# Fitting a minibinder to a helical face of a GTP-binding protein

An exposed hydrophobic helix bordered by charged side chains poses a double problem: a binder has to cover the nonpolar surface without burying the nearby charges unpaired. Here that site belonged to a GTP-binding protein from Eubacteriales, and the binder was a helical design of 91 residues. All structures and binding outcomes were computer predictions, not measurements.

Target, possibly a single domain: MAKKGITVGLNINNKSEDFNELMIELENLCSACDIDVVGSITQNAKQVNRAFYIGTGKVEEILNLIKKENIEIVIFYNELSTSQLKNLEEKLNCEIIDRTALILDIFAQRAKN

Starting binder: DEIEELERELDEAYRENERLGRFYSERFRRLRENLEWFMEYIFRLIRRIRRFERRNRRNDIFYEDEIRLARRLVRFLRAEFREVREEAREQ

This is the structural model for those sequences.
């Protein structure tokens, strides 16, 4: 059963040429892990938010989307600190993973099959 | 430097995976294919890191993120090969 998910990424310093390619790669990884990506949320910023990595306005946008679309998993392109992950899980009440976890899940699925 | 070390570790993993391929076992065939996919992904990461360097983008937060990811994946890869050696010994 495919989980319904969204991808999230912060584009530090507006490097859009590479950032778009990176977000497309993330969606391809999600597909390989049986995640049905129904949306992609990006933010341009000069610096990261200490509590949530992304800005609080973007956190609210994601929360509304989770409720509206019954999102089961949120996949971050960027590496989150332990505290940022915890804060986001509490605020969004949703499974949150990053690229490392996603790639390892793909490997684990392929090894068992 | 860090990138050269990652490249050397990935090269060793490729060589070890090729040694697995010489002695066919259905049990190891799927594992070898999965390891190959994993190593190819790491190779693409390292290539992206080198592109950042050529474009003088080492101060980009993505540059450090990619290096940290590659390091984690290589560490995982080395742990998997240790597990494969133990499993092969039991055959």

The binder's second and third helices lay against target Ile103, Leu104 and Phe107, with target Glu25, Glu79 and Arg99 nearby. Each round made substitutions in the current lead, the best binder up to that point.

## The third helix and its polar border

Round 1 put histidine in place of Phe52, lysine in place of Arg57 and tryptophan in place of Leu69. Phe52 had no stable contact, Arg57 paired with target Asp18, and Leu69 rested on target Arg99, Thr100 and Ile103. Predicted affinity decreased, and no reliable pose emerged. The indole may have been too bulky for the leucine's space.

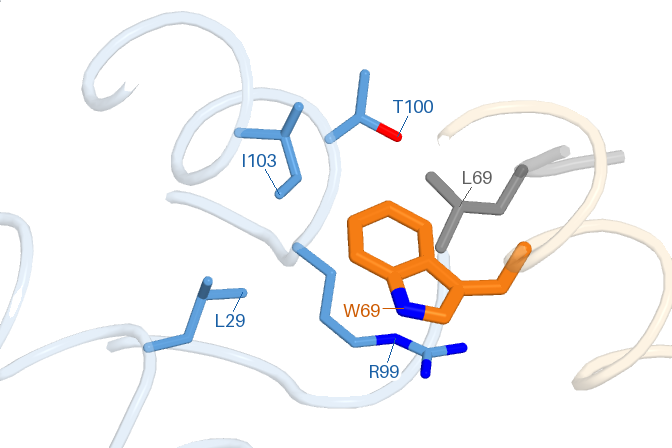
Tryptophan in place of Leu69 near target Arg99, Thr100 and Ile103, with the old side chain gray, the new one orange and target residues blue. Throughout, dashed lines are the polar contacts of just the one model drawn; the text goes by what most predictions agree on, which may be fewer bonds.

Round 2 tried phenylalanine in place of Leu35, histidine in place of Arg57, tyrosine in place of Arg68 and isoleucine in place of Leu73. The leucines had touched target Phe107 and Ile103, and the arginines target Asp18 and Glu79. Predicted affinity was far lower, and the binder could not be placed confidently. Losing salt bridges while reshaping the packing was probably too disruptive.

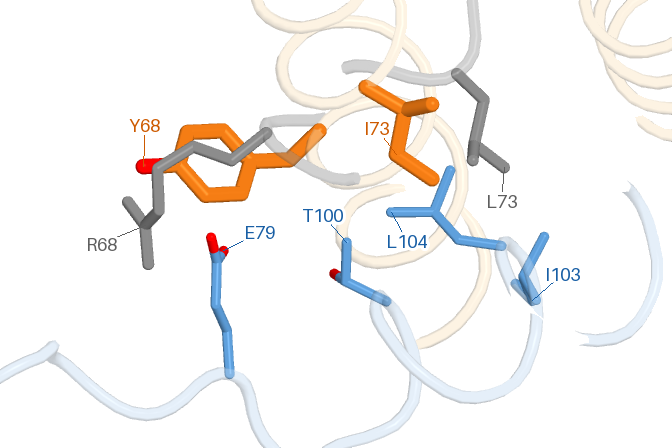
Isoleucine in place of Leu73 and tyrosine in place of Arg68, near target Glu79, Ile103 and Leu104.

Round 3 put glutamate in place of both Arg57, the partner of target Asp18, and Asp65, which sat near the like charge of target Glu79. Predicted affinity was essentially unchanged, so the starting design stayed. Binder Glu57 had no lasting contact, while Glu65 hydrogen-bonded to target Tyr53 and lay against target Asn78 and Glu79. Loss and gain may have cancelled.

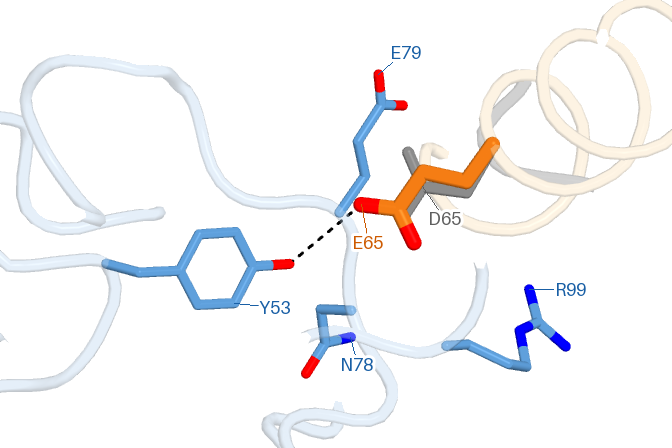
Glutamate in place of Asp65, near target Tyr53, Asn78 and Glu79.

## The second helix and the hydrophobic patch

Round 4 introduced arginine in place of Tyr41 and tyrosine in place of Phe62. Tyr41 had hydrogen-bonded to target Glu25 and covered target Leu29 and Ile103, while Phe62 met target Asn11, Phe19 and Tyr77. Predicted affinity decreased sharply, leaving no dependable pose. Both substitutions brought polar groups to largely nonpolar surfaces, a plausible cost.

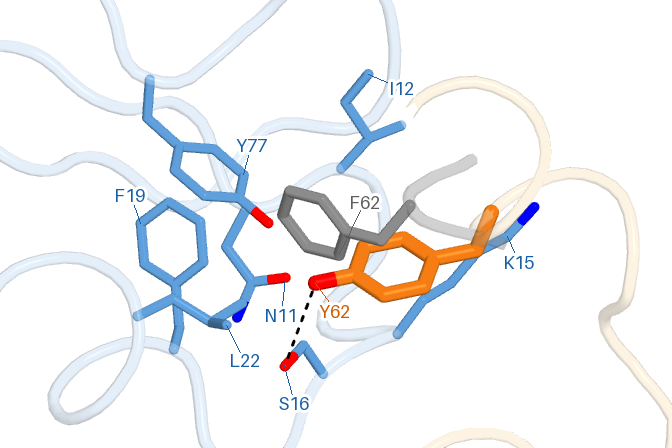
Tyrosine in place of Phe62, near target Phe19, Leu22 and Tyr77.

In round 5, isoleucine went in place of Arg48 and alanine in place of Glu80. Arg48 had lain on target Leu22 and paired with target Glu25, though close to target Arg99, and Glu80 had touched target Phe107. Predicted affinity was lower and the pose uncertain. The salt bridge may have been worth more than any relief from repulsion.

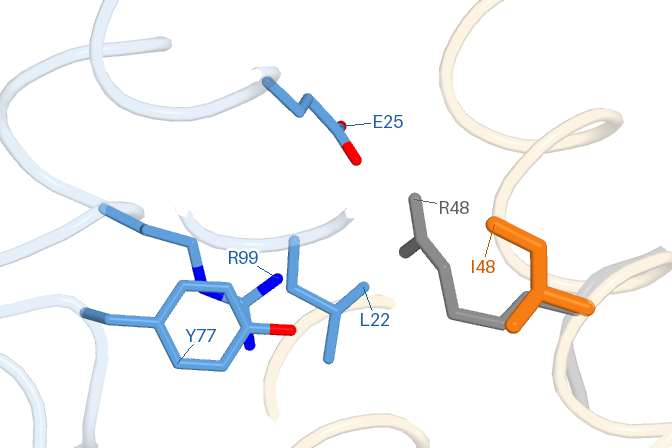
Isoleucine in place of Arg48, superimposed on the earlier pose near target Leu22, Glu25 and Arg99.

Round 6 put arginine in place of Phe38, which covered target Ile103, Leu104 and Phe107, and lysine in place of Arg57, still paired with target Asp18. Predicted affinity decreased, with no trustworthy placement. Burying a charge on the hydrophobic patch seemed the likelier cause.

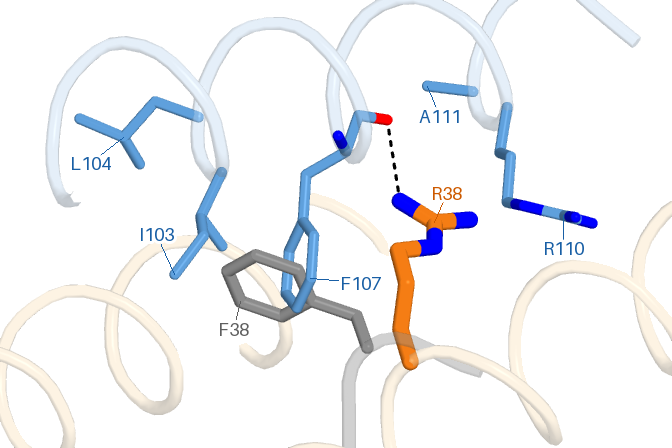
Arginine in place of Phe38, near target Ile103, Leu104 and Phe107.

Round 7 tried methionine in place of Phe38 on that same patch, with asparagine in place of Arg30, which hydrogen-bonded to the backbone of target Asn113. Predicted affinity increased, and this became the current lead. Binder Asn30 only grazed Asn113, while Met38 lay along target Phe107, Arg110 and Ala111. Binder Trp37, Ile42 and Leu73 also reached Phe107, although Leu35 left it and Arg57 lost its salt bridge. Flexible methionine may have let the helices settle around the target ring.

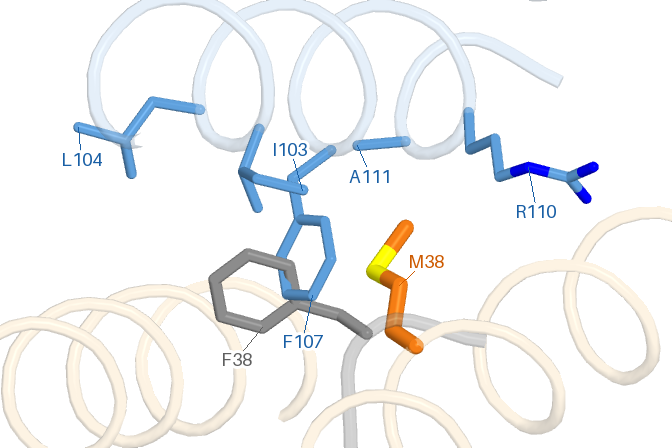
Methionine in place of Phe38, near target Phe107, Arg110 and Ala111.

## Around target Arg99, Glu25 and Glu79

Round 8 placed aspartate in place of Asn30 and glycine in place of both Glu66 and Arg72. Glu66 had bonded to target Tyr77 and Arg99, whereas Asn30 merely brushed target Asn113, and Arg72 target Thr100 and Leu104. Predicted affinity was much lower, and the pose was unresolved. The glycines probably loosened the helix besides removing Glu66's bonds.

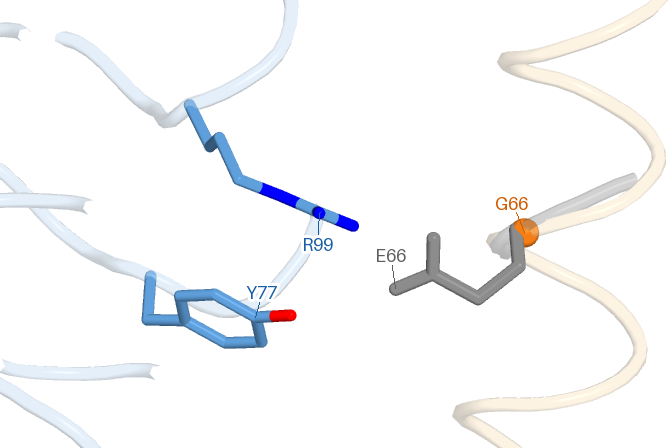
Glycine in place of Glu66, superimposed on the earlier pose near target Tyr77 and Arg99.

Round 9 tested threonine in place of Arg48, still on target Leu22 and Glu25, and leucine in place of Ile61, which skimmed target Ile12, Val48 and Tyr53. Predicted affinity held level, and neither was kept. Thr48 scarcely reached Leu22, but Leu61 met target Asn14, binder Phe52 met Leu22, and binder Asp65 bonded to the backbone of target Glu79. Such gains perhaps offset the lost bonds to Glu25.

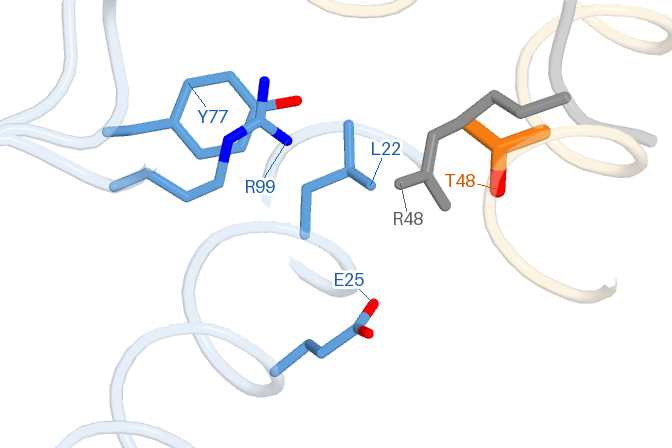
Threonine in place of Arg48, near target Leu22, Glu25 and Arg99.

Round 10 combined phenylalanine in place of Tyr41, glutamate in place of Asp65, aspartate in place of Glu66 and arginine in place of Glu86. Tyr41 had bonded to target Glu25, Asp65 sat near target Glu79, Glu66 held target Tyr77 and Arg99, and Glu86 had no regular partner. Predicted affinity was higher, and all four were carried forward. Phe41 still covered target Ile103 and Phe107, Glu65 leaned on Glu79, and Asp66 kept the Arg99 salt bridge. The lost hydrogen bonds were apparently dispensable, though no single substitution could be credited.

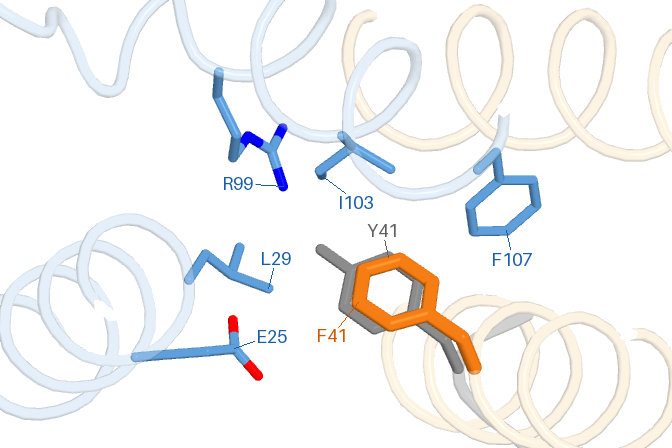
Phenylalanine in place of Tyr41, near target Glu25, Leu29, Ile103 and Phe107.

Round 11 put tryptophan in place of Phe52, which grazed target Asn14, and lysine in place of Arg72, which rested on target Thr100. Predicted affinity increased, giving a new lead. Both new side chains made only glancing contacts, but binder Arg55 regained a salt bridge with target Asp18, so the benefit may have been indirect.

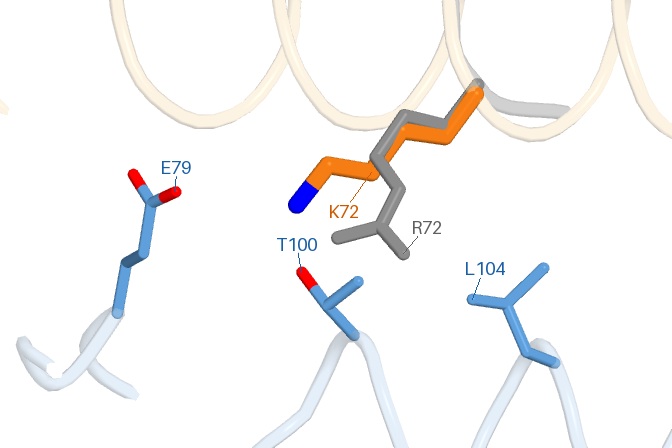
Lysine in place of Arg72, near target Glu79, Thr100 and Leu104.

## Behind the contact surface

Round 12 brought aspartate in place of Tyr24 and valine in place of both Ala70 and Leu77, none of which consistently touched the target. Predicted affinity was higher, and all three were retained. Only Val77 reached the target, brushing its Phe107, so the contacts did not explain the gain.

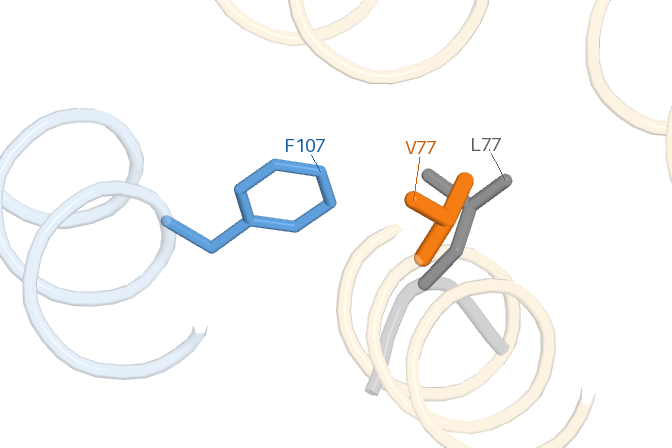
Valine in place of Leu77, near target Phe107.

Round 13 also changed residues without stable target contacts: asparagine in place of Glu40, glutamate in place of Arg50 and glycine in place of Ala79. Predicted affinity stayed about the same, and the current lead stood. The replacements did not engage the target either, which probably explained the indifference.

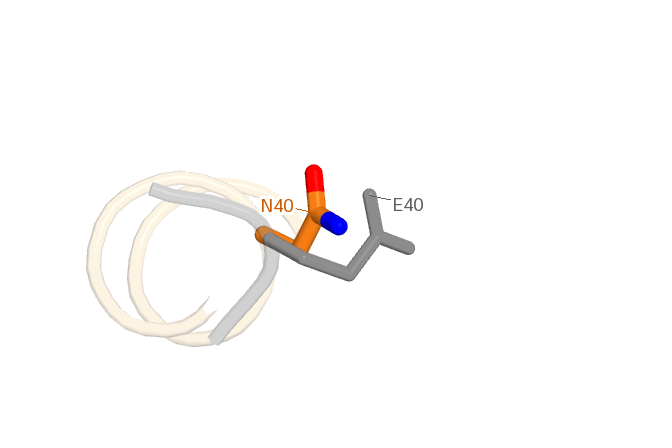
Asparagine in place of Glu40, with no target residue close enough to draw.

## Target Phe107 and the binder's connecting loop

Round 14 tried valine in place of Met38, methionine in place of Ile42 and asparagine in place of Arg57. Met38 had spanned target Phe107, Arg110 and Ala111, Ile42 touched Phe107, and Arg57 was now unpaired. Predicted affinity decreased. Val38 reached only Phe107 and Met42 lost contact, while binder Leu31, Asn34 and Leu35 replaced Trp37 and Phe41 on that ring. Valine may have been too short to preserve the arrangement.

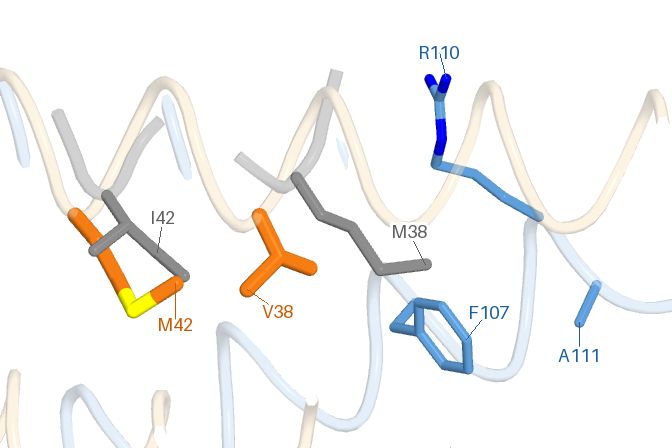
Valine in place of Met38 and methionine in place of Ile42, near target Phe107, Arg110 and Ala111.

Round 15 put valine in place of Arg32 and glutamate in place of Arg57, neither of which had a lasting target partner. Predicted affinity was lower. Glu57 grazed target Lys15 and binder Phe62 left target Leu22, but the contacts offered no clear cause.

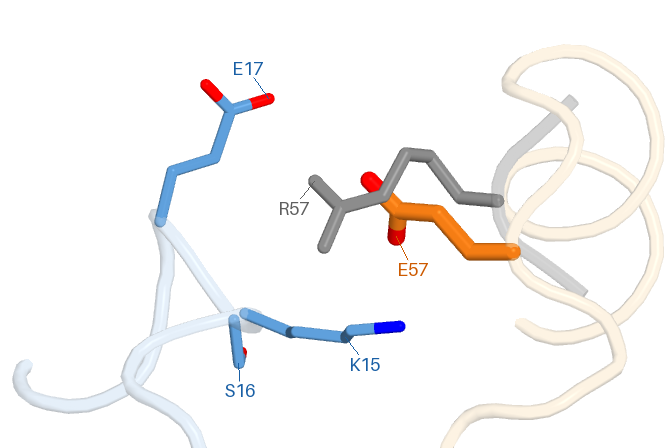
Glutamate in place of Arg57, near target Lys15, Ser16 and Glu17.

Round 16 introduced alanine in place of Leu69, isoleucine in place of Leu73 and methionine in place of Phe76. Together the originals had covered target Thr100, Ile103, Leu104, Phe107, Ala108 and Ala111. Predicted affinity decreased steeply, without a credible pose. Thinning and reshaping this ridge probably spoiled its fit along the target helix.

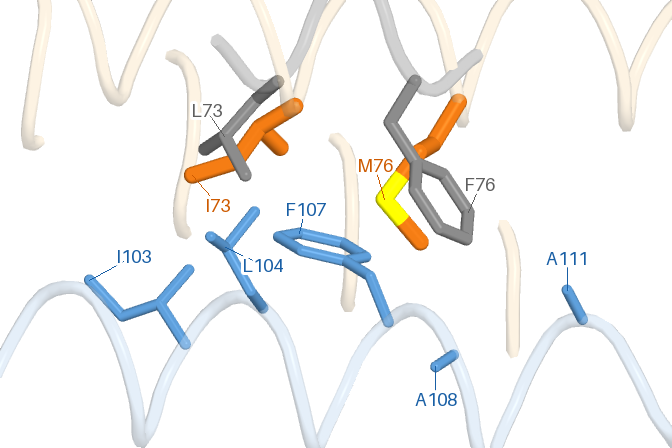
Methionine in place of Phe76 and isoleucine in place of Leu73, near target Ile103, Leu104, Phe107 and Ala111.

Round 17 paired phenylalanine in place of Ile42, which touched target Phe107, with isoleucine in place of Leu73, which covered target Ile103, Leu104 and Phe107. Predicted affinity was far lower. Phe42 made no stable contact, Ile73 kept only Phe107, and binder Asn34 and Met38 lost interactions with target Arg110. The larger ring, or isoleucine's branching next to the backbone, may have displaced the helices.

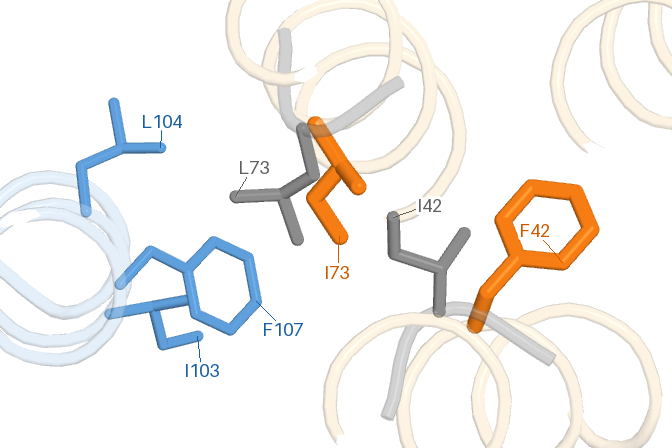
Isoleucine in place of Leu73 and phenylalanine in place of Ile42, near target Ile103, Leu104 and Phe107.

## The whole interface

The best design came from round 12 and also carried the substitutions of rounds 7, 10 and 11. Its interface was confidently modelled, and its predicted affinity was far higher than the starting binder's.

Final binder: DEIEELERELDEAYRENERLGRFDSERFRNLRENLEWMMEFIFRLIRRIRRWERRNRRNDIFYEEDIRLVRKLVRFVRAEFREVRREAREQ

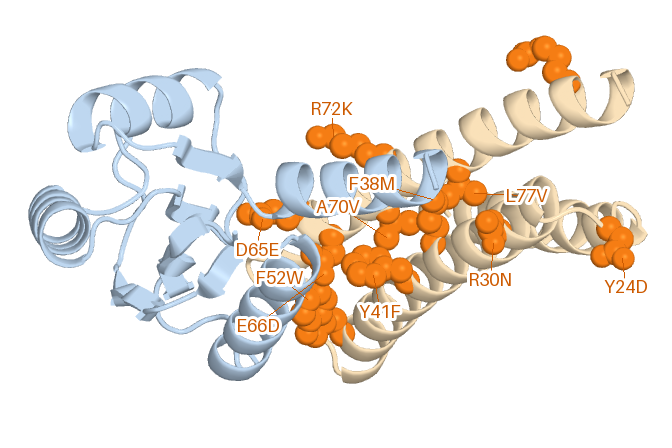
The final complex, with the target pale blue, the binder pale orange and side chains that differ from the start as orange spheres.

The predictions favored a close hydrophobic collar around target Ile103 and Phe107, made of binder Trp37, Met38, Phe41 and Ile42 on one helix and Leu69, Leu73 and Phe76 on the other. Binder Phe62 covered a second patch at target Phe19, Leu22 and Tyr77. At the border, binder Asn34 hydrogen-bonded to target Arg110, an acid at binder position 66 paired with target Arg99, and binder Arg48 and Arg68 paired with target Glu25 and Glu79, although Arg48 was replaceable in one combination.

The predictions disfavored designs with arginine at binder position 38 or 41, much larger or smaller residues at 69, replacements for Ile42, or glycines at 66 and 72. Every design with isoleucine in place of Leu73 had far lower predicted affinity. Because substitutions always came in groups, these preferences remained inferences, but they pointed toward nonpolar side chains of closely matched shape at the center and complementary charges at the rim.